Q: The target is a Fic family protein from an Omnitrophica bacterium: MELHKIVLYNFNNKLPGKYRTGYVNLTNTEVQLPSAQMVPIRMKTLLTNINNYGSNPIKKIASDHYEFETIHPFFDGNGRIGRLITNTQLLSKGFPPALIRVEDQYTYYLALSKGDLGNFRMMAQMLSEGILKGYQLMK

The starting nanobody, numbered sequentially along its chain, is: QVQLQESGGGLVQAGGSLRLSCAASGNNFRFYDFGWYRQAPGKEREFVAGIRVITTKYADSVKGRFTISRDNAKNTVYLQMNSLKPEDTAVYYCAARRYLSAEAYWGQGTQVTVSS

Backbone model:
Amino acid sequence: MELHKIVLYNFNNKLPGKYRTGYVNLTNTEVQLPSAQMVPIRMKTLLTNINNYGSNPIKKIASDHYEFETIHPFFDGNGRIGRLITNTQLLSKGFPPALIRVEDQYTYYLALSKGDLGNFRMMAQMLSEGILKGYQLMK
Amino acid sequence: QVQLQESGGGLVQAGGSLRLSCAASGNNFRFYDFGWYRQAPGKEREFVAGIRVITTKYADSVKGRFTISRDNAKNTVYLQMNSLKPEDTAVYYCAARRYLSAEAYWGQGTQVTVSS
């Protein structure tokens, strides 16, 4: 079973993966992260629209990745799960998984930070570059 | 992990200025989001200002008067406080969180007292 299907199954059935029931150990999370009460609501919206790509699938996938990481729905593992969701979306559109290497970690953080301003161009560029690296490895 | 130590608090007259510093020890300073929070006696701790890589955010009560900044070479976050008012009197705390992490770190706080 693909990890994406396991994640979606948990969201739909509220099975062994539980959303956080409190703030992630920050009294300031009211400013940066949704309250625990809002997590199921925002996740439902994200998941309802997760396969609705429109005319620019890469940009939509970048925006969804930002939204997932911003919701921060679990106590742990959000980065890994977010990347798995993103790569499942890419595969469903006929792309290889995007390769984001450890040396790209700061660029990735910067791209997430630009999403705070509604700018997903840098994230989409990282995904596109990662897709090209994926094609090269497939040859 | 990071350890935080605030400094620069003190007593100042209304209309005056102070600059708070938050020295961070530990690795990977540039991967952390930082914030300043304050708590007045008998009140809940409230957000003052936050800084990520390229974005800053301010509570409405301090916009235009306070400026948050960071110096990655010195592993230090600053809060420049201008046009201080008696209602700014509080203990000011520095906080840090690594992006995509549940780990949050707090300093011990520094007292700011603004006299009328």
């Amino acid at each position: 079973m693909e990890l994406h299907k396991i994640v979606l199954y948990n969201f739909n059935n509220k099975l062994p993966g539980k959303y956080r029931t409190g703030y992630v150990n920050l009294t300031n999370t009211e400013v940066q992260l949704p309250s625990a009460q809002m997590v199921p609501i925002r996740m439902k919206t994200l998941l309802t629209n997760i396969n609705n790509y429109g005319s620019n699938p890469i940009k939509k996938i970048a925006s969804d990745h930002y939204e997932f990481e911003t919701i921060h729905p679990f106590f742990d593992g959000n980065g890994r799960i977010g990347r798995l969701i993103t790569n499942t979306q890419l595969l469903s559109k006929g792309f290889p998984p995007a390769l984001i290497r450890v040396e790209d970690q700061y660029t990735y953080y910067l791209a997430l930070s630009k999403g705070d301003l509604g700018n997903f161009r840098m994230m989409a560029q990282m995904l596109s570059e990662g897709i090209l690296k994926g094609y090269q490895l497939m040859k | 992990q990071v350890q935080l130590q605030e400094s620069g608090g003190g007593l100042v007259q209304a209309g005056g200025s102070l600059r708070l510093s938050c020295a961070a020890s530990g690795n990977n300073f540039r991967f952390y989001d930082f914030g300043w929070y304050r708590q007045a006696p008998g009140k809940e701790r409230e957000f003052v200002a936050g800084i990520r890589v390229i974005t800053t955010k301010y509570a409405d009560s301090v916009k235009g008067r306070f400026t948050i900044s960071r110096d990655n070479a010195k592993n230090t976050v600053y809060l420049q406080m201008n046009s201080l008012k008696p209602e700014d009197t509080a203990v000011y705390y520095c906080a840090a969180r690594r992006y995509l992490s549940a780990e949050a770190y707090w300093g011990q706080g520094t007292q700011v007292t603004v006299s009328s």

A: All structures and binding outcomes here are computed predictions, not measurements.

Q: What would you expect A102V/A104I, in the binder's CDR3, to do to binding?

A: Probably strengthen it, so this design becomes the incumbent, the best so far. The pose shifts: V102 rests on target F75 where alanine met V24, while position 104 leaves target L26 without finding a steady partner. Binder Y32, I54 and L100 gain backbone hydrogen bonds to target Y109, S113 and H72, respectively. The new fit may explain the gain, but neither mutation can be credited alone.

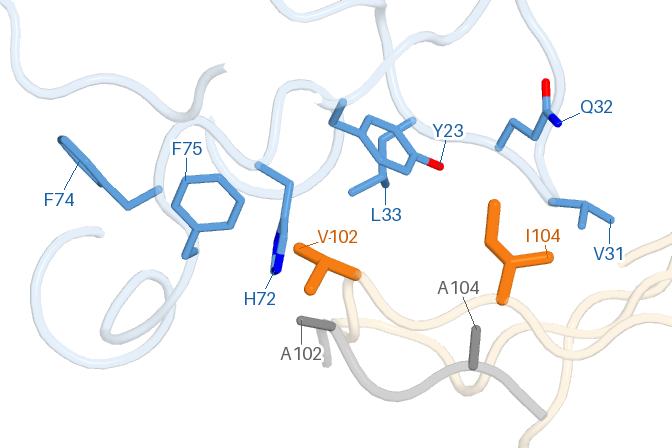
A102V/A104I near target V31, L33 and F75, with old side chains gray, new ones orange and target residues blue. Throughout, dashed lines are the polar contacts of just the one model drawn; the text goes by what most predictions agree on, which may be fewer bonds.

Q: Compare L100T, also in CDR3, with the incumbent: which binds more tightly?

A: The variant is predicted to, and it is carried forward. Leucine lay against target E69 and H72, with a backbone hydrogen bond to H72; threonine only grazes H72. Losing contacts doesn't explain an improvement, though a smaller, polar residue may suit these polar neighbors.

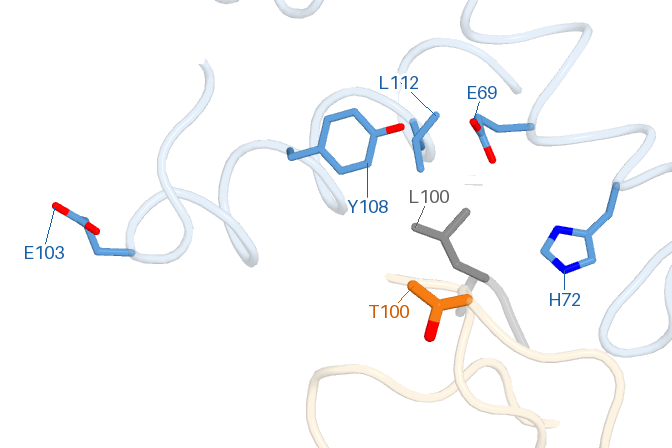
L100T beside target E69 and H72.

Q: Would R97M/T100S, in the same loop, be a stronger or weaker candidate?

A: Much weaker, it seems, with no reliable pose. Binder R97 hydrogen-bonds to the backbone of target V31 and lies against V31 and L33. Methionine has no side-chain donor for that bond, a likelier cause than trimming the lightly engaged T100, though the two aren't separated.

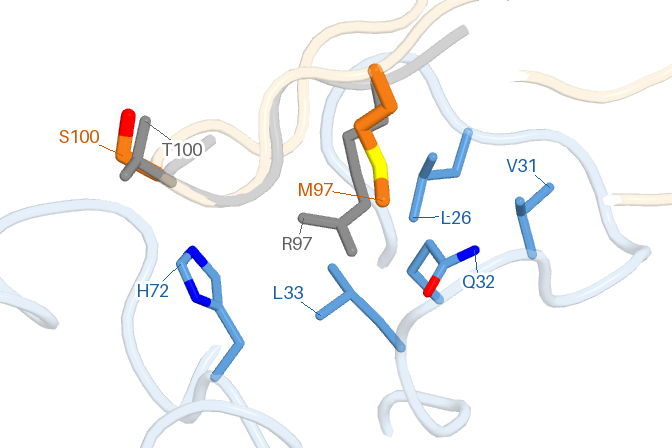
R97M/T100S near target V31, L33 and H72.

Q: What should F31I, in CDR1, do to binding?

A: Probably weaken it. Isoleucine keeps phenylalanine's contacts with target Q105 and Y106 and even adds Y109. A flat aromatic ring may fit this helix surface better than a branched side chain.

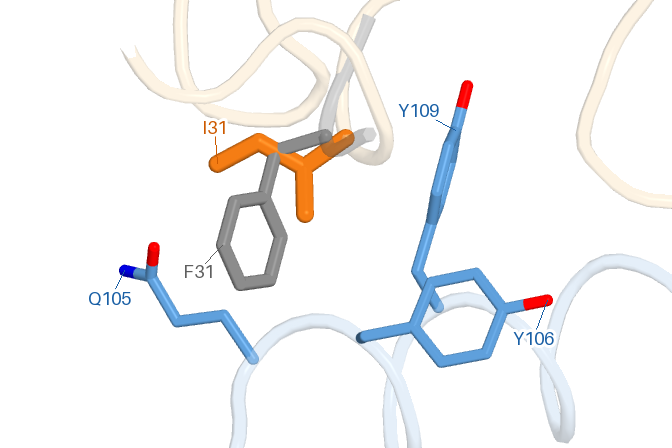
F31I with target Q105, Y106 and Y109.

Q: Which binds more tightly, R30I/I54K or the incumbent?

A: The incumbent is predicted to, by far; the variant finds no convincing placement. Binder R30 in CDR1 rested on target Y106, and I54 in CDR2 lay against L110, S113 and K114. Lysine would bring a positive charge to a partly greasy patch beside target K114, which could be costly, but R30I may contribute.

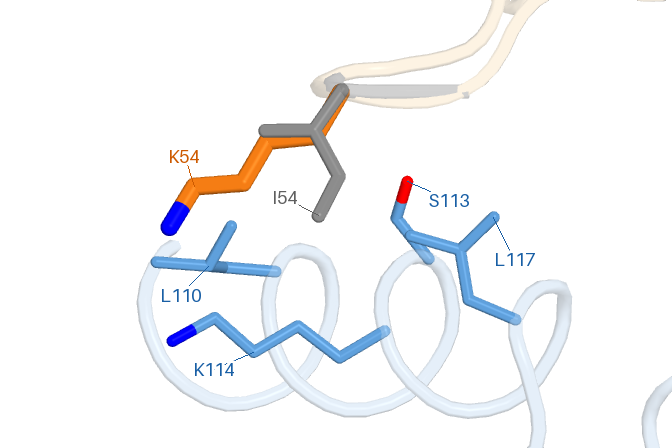
I54K, laid onto the earlier design's pose, near target L110, S113 and K114.

Q: Is T55S/S101N a stronger or weaker candidate?

A: Stronger, it seems, and it becomes the incumbent. In CDR2, S55 keeps threonine's hydrogen bonds to target S113 and D116 and adds one to the S113 backbone. Binder V53 gains a backbone bond to S113, and I54 reaches target L117. Dropping a methyl may let the loop settle closer. In CDR3, position 101 only brushes target L33 and H72, before and after.

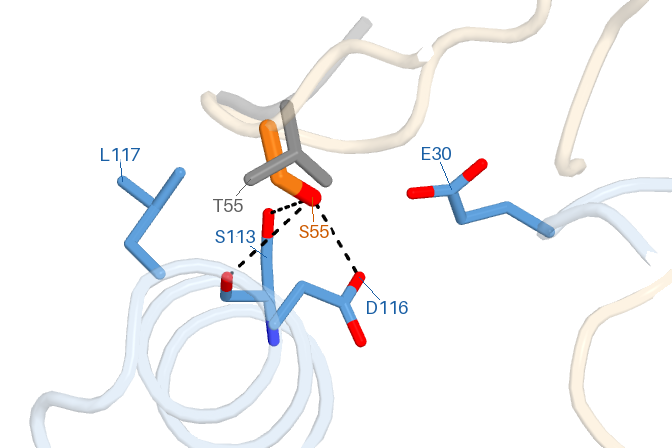
T55S beside target S113, D116 and L117.

Q: What would you expect from D33A/Y99F?

A: Probably little change, so the incumbent stays. In CDR1, alanine gives up D33's hydrogen bonds to target Y109. In CDR3, F99 keeps Y109 but loses tyrosine's contacts with target Y108 and L112. New contacts may compensate, including binder F31 on target Y109 and a bond from binder R52 to the target's L112 backbone.

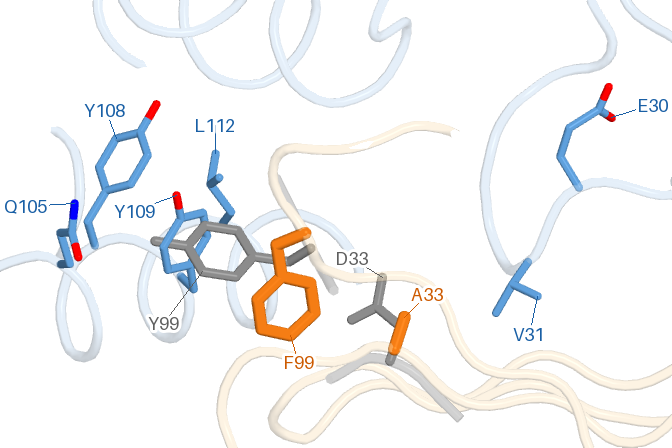
D33A/Y99F near target V31, Y108, Y109 and L112.

Q: Between I54V/S55G and the incumbent, which binds more tightly?

A: The prediction strongly favors the incumbent. The shorter V54 loses target L110 and the backbone bond to S113. Glycine, lacking serine's hydroxyl, makes none of its bonds to target S113 and D116. Together they probably loosen CDR2's grip on the helix.

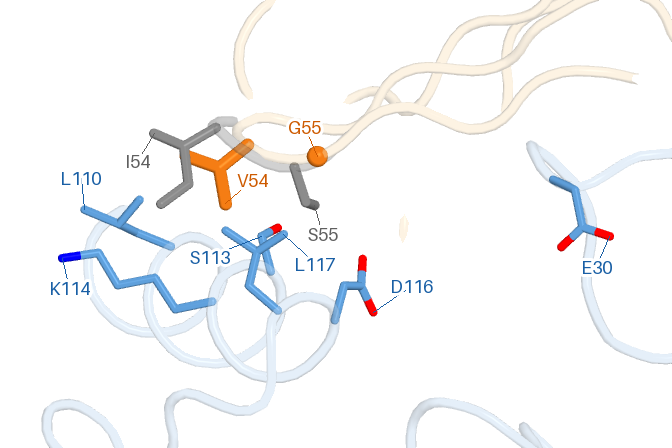
I54V/S55G with target L110, S113, D116 and L117.

Q: Would R30W/F31V make a stronger or weaker candidate?

A: Weaker, it seems. Tryptophan adds target Q105 to arginine's contact with Y106, but valine leaves Y106 and only skims Q105 and Y109. As with F31I, losing the ring at binder position 31 is a plausible cause.

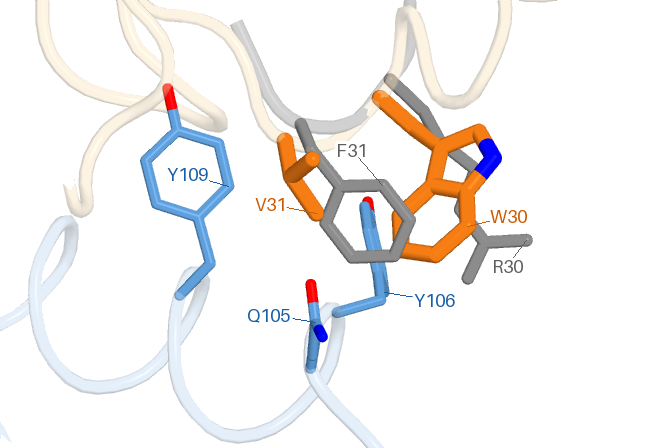
R30W/F31V near target Q105, Y106 and Y109.

Q: How would you expect V53T/I104V to affect binding?

A: It probably weakens it greatly. Binder V53 nestles against target Y106, Y109, L110 and S113; threonine keeps the backbone bond to S113 but packs against only Y106 and L110. Binder Y32 and D33 also lose their bonds to Y109. A hydroxyl may be unwelcome in this largely hydrophobic spot, though shortening binder I104 also removes a contact it has by now made with target Q32.

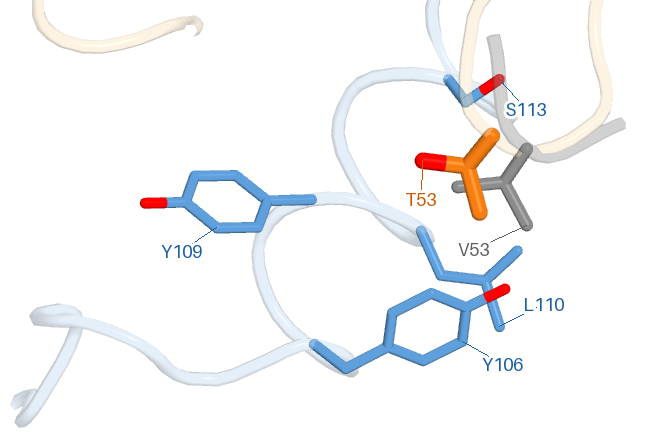
V53T among target Y106, Y109, L110 and S113.

Q: Compare the reversion N101S with the incumbent: which binds more tightly?

A: Neither; they look equivalent in the prediction, and N101 stays. Both side chains make only glancing contact with target L33 and H72. This points to T55S as the source of the earlier gain.

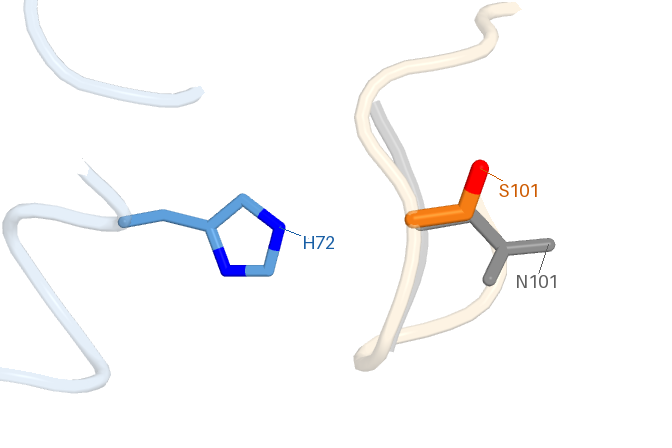
N101S near target H72.

Q: Is S55K/Y99N a stronger or weaker candidate?

A: Far weaker, it seems, and no dependable pose emerges. A long lysine replaces the small serine bonded to target S113 and D116, while asparagine replaces the ring covering target Y108, Y109 and L112. Either could disrupt the fit.

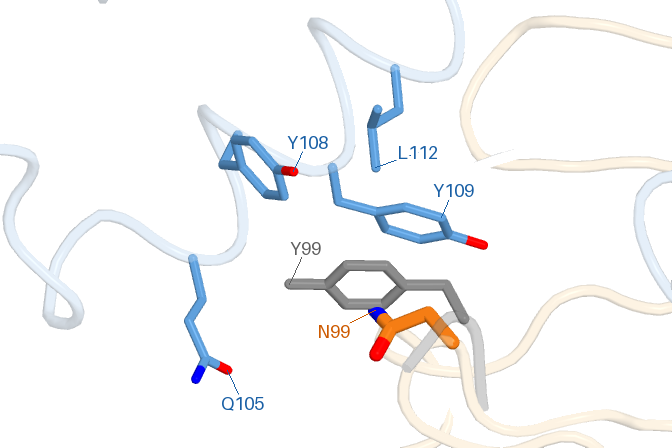
Y99N, laid onto the earlier design's pose, near target Y108, Y109 and L112.

Q: What should R98Q/Y99S, in CDR3, do to binding?

A: Probably weaken it sharply. Glutamine loses arginine's hydrogen bond to target Q105, and S99 retains only Y109 of tyrosine's partners. Binder Y32 and D33 lose backbone bonds to Y109 too. F99 had similarly reduced contacts in a design that held level, so aromatic bulk may matter, although R98Q clouds the comparison.

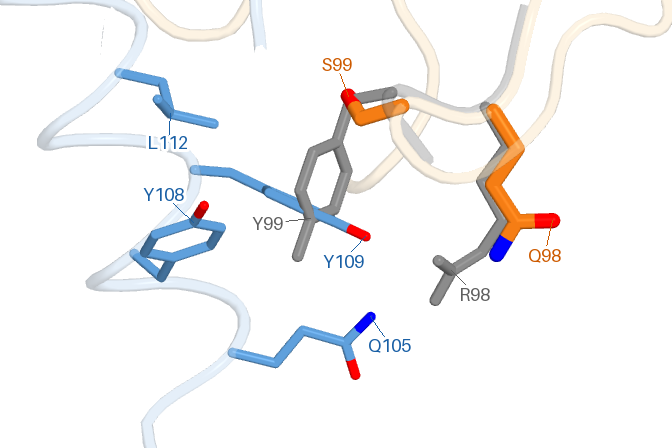
R98Q/Y99S with target Q105, Y108, Y109 and L112.

Q: Which binds more tightly, I54L/V102I or the incumbent?

A: The incumbent is predicted to. Binder I102 adds target R20 to valine's contacts with L33 and F75, but L54 loses target L117. Its neighbors V53 and S55 each lose a bond to S113, suggesting that leucine's different branching unsettles CDR2, though the mutations aren't tested apart.

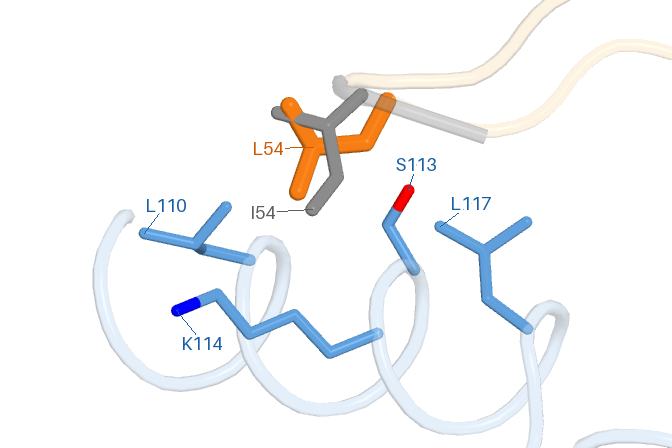
I54L beside target L110, S113, K114 and L117.

Q: Would K57R/Y99V be a stronger or weaker candidate?

A: Much weaker, it seems. Position 57 in CDR2 stays peripheral, brushing target Q32 instead of E30. V99 loses target Y108 and L112, and binder Y32 and D33 lose their bonds to Y109. The missing ring is again the likelier cause, since hydrophobic valine apparently cannot stand in for it.

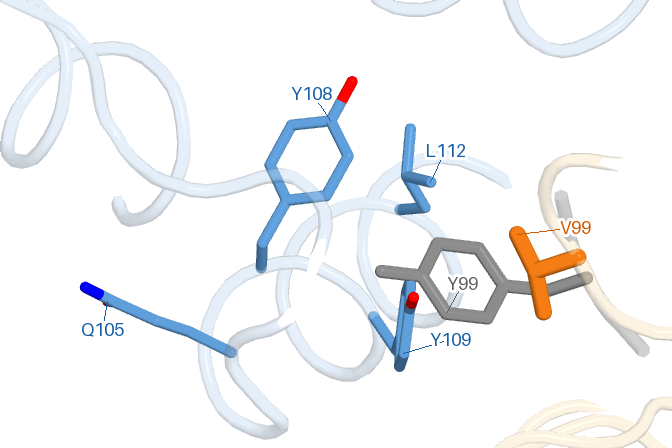
Y99V near target Y108, Y109 and L112.

Q: Which design is best overall?

A: The one carrying T55S/L100T/S101N/A102V/A104I. It is predicted to bind far better than the start, with moderate confidence in the modelled interface: QVQLQESGGGLVQAGGSLRLSCAASGNNFRFYDFGWYRQAPGKEREFVAGIRVISTKYADSVKGRFTISRDNAKNTVYLQMNSLKPEDTAVYYCAARRYTNVEIYWGQGTQVTVSS

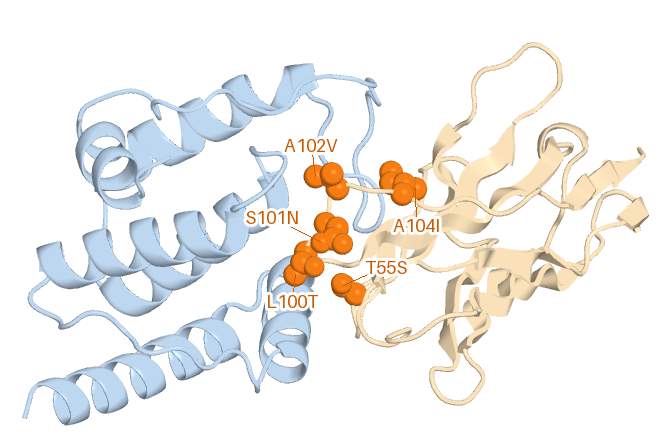
The whole final complex, with the target pale blue, the binder pale orange and side chains that differ from the start as orange spheres.

Q: What does this target want from a binder?

A: The predictions favor a close fit along the target's helical surface from Q105 to L117. In CDR2, that means hydrophobic, beta-branched V53 and I54 around target L110, and a small hydroxyl at 55 bonding to S113 and D116, with binder R52 forming a salt bridge to D116. They favor aromatic rings at binder 31, against target Q105 and Y106, and at 99, against Y109, where phenylalanine appears tolerable alongside D33A.

On the target's loops, they favor binder R97 bonding to the V31 backbone and V102 resting on L33 and F75. Threonine is preferred to leucine at binder 100, while 101 accepts serine or asparagine.

They disfavor losing either ring, adding polarity at 53, reshaping or charging 54, putting glycine or lysine at 55, and replacing R97 or R98. Most of these warnings come from paired mutations, so the blame on any single position remains an inference.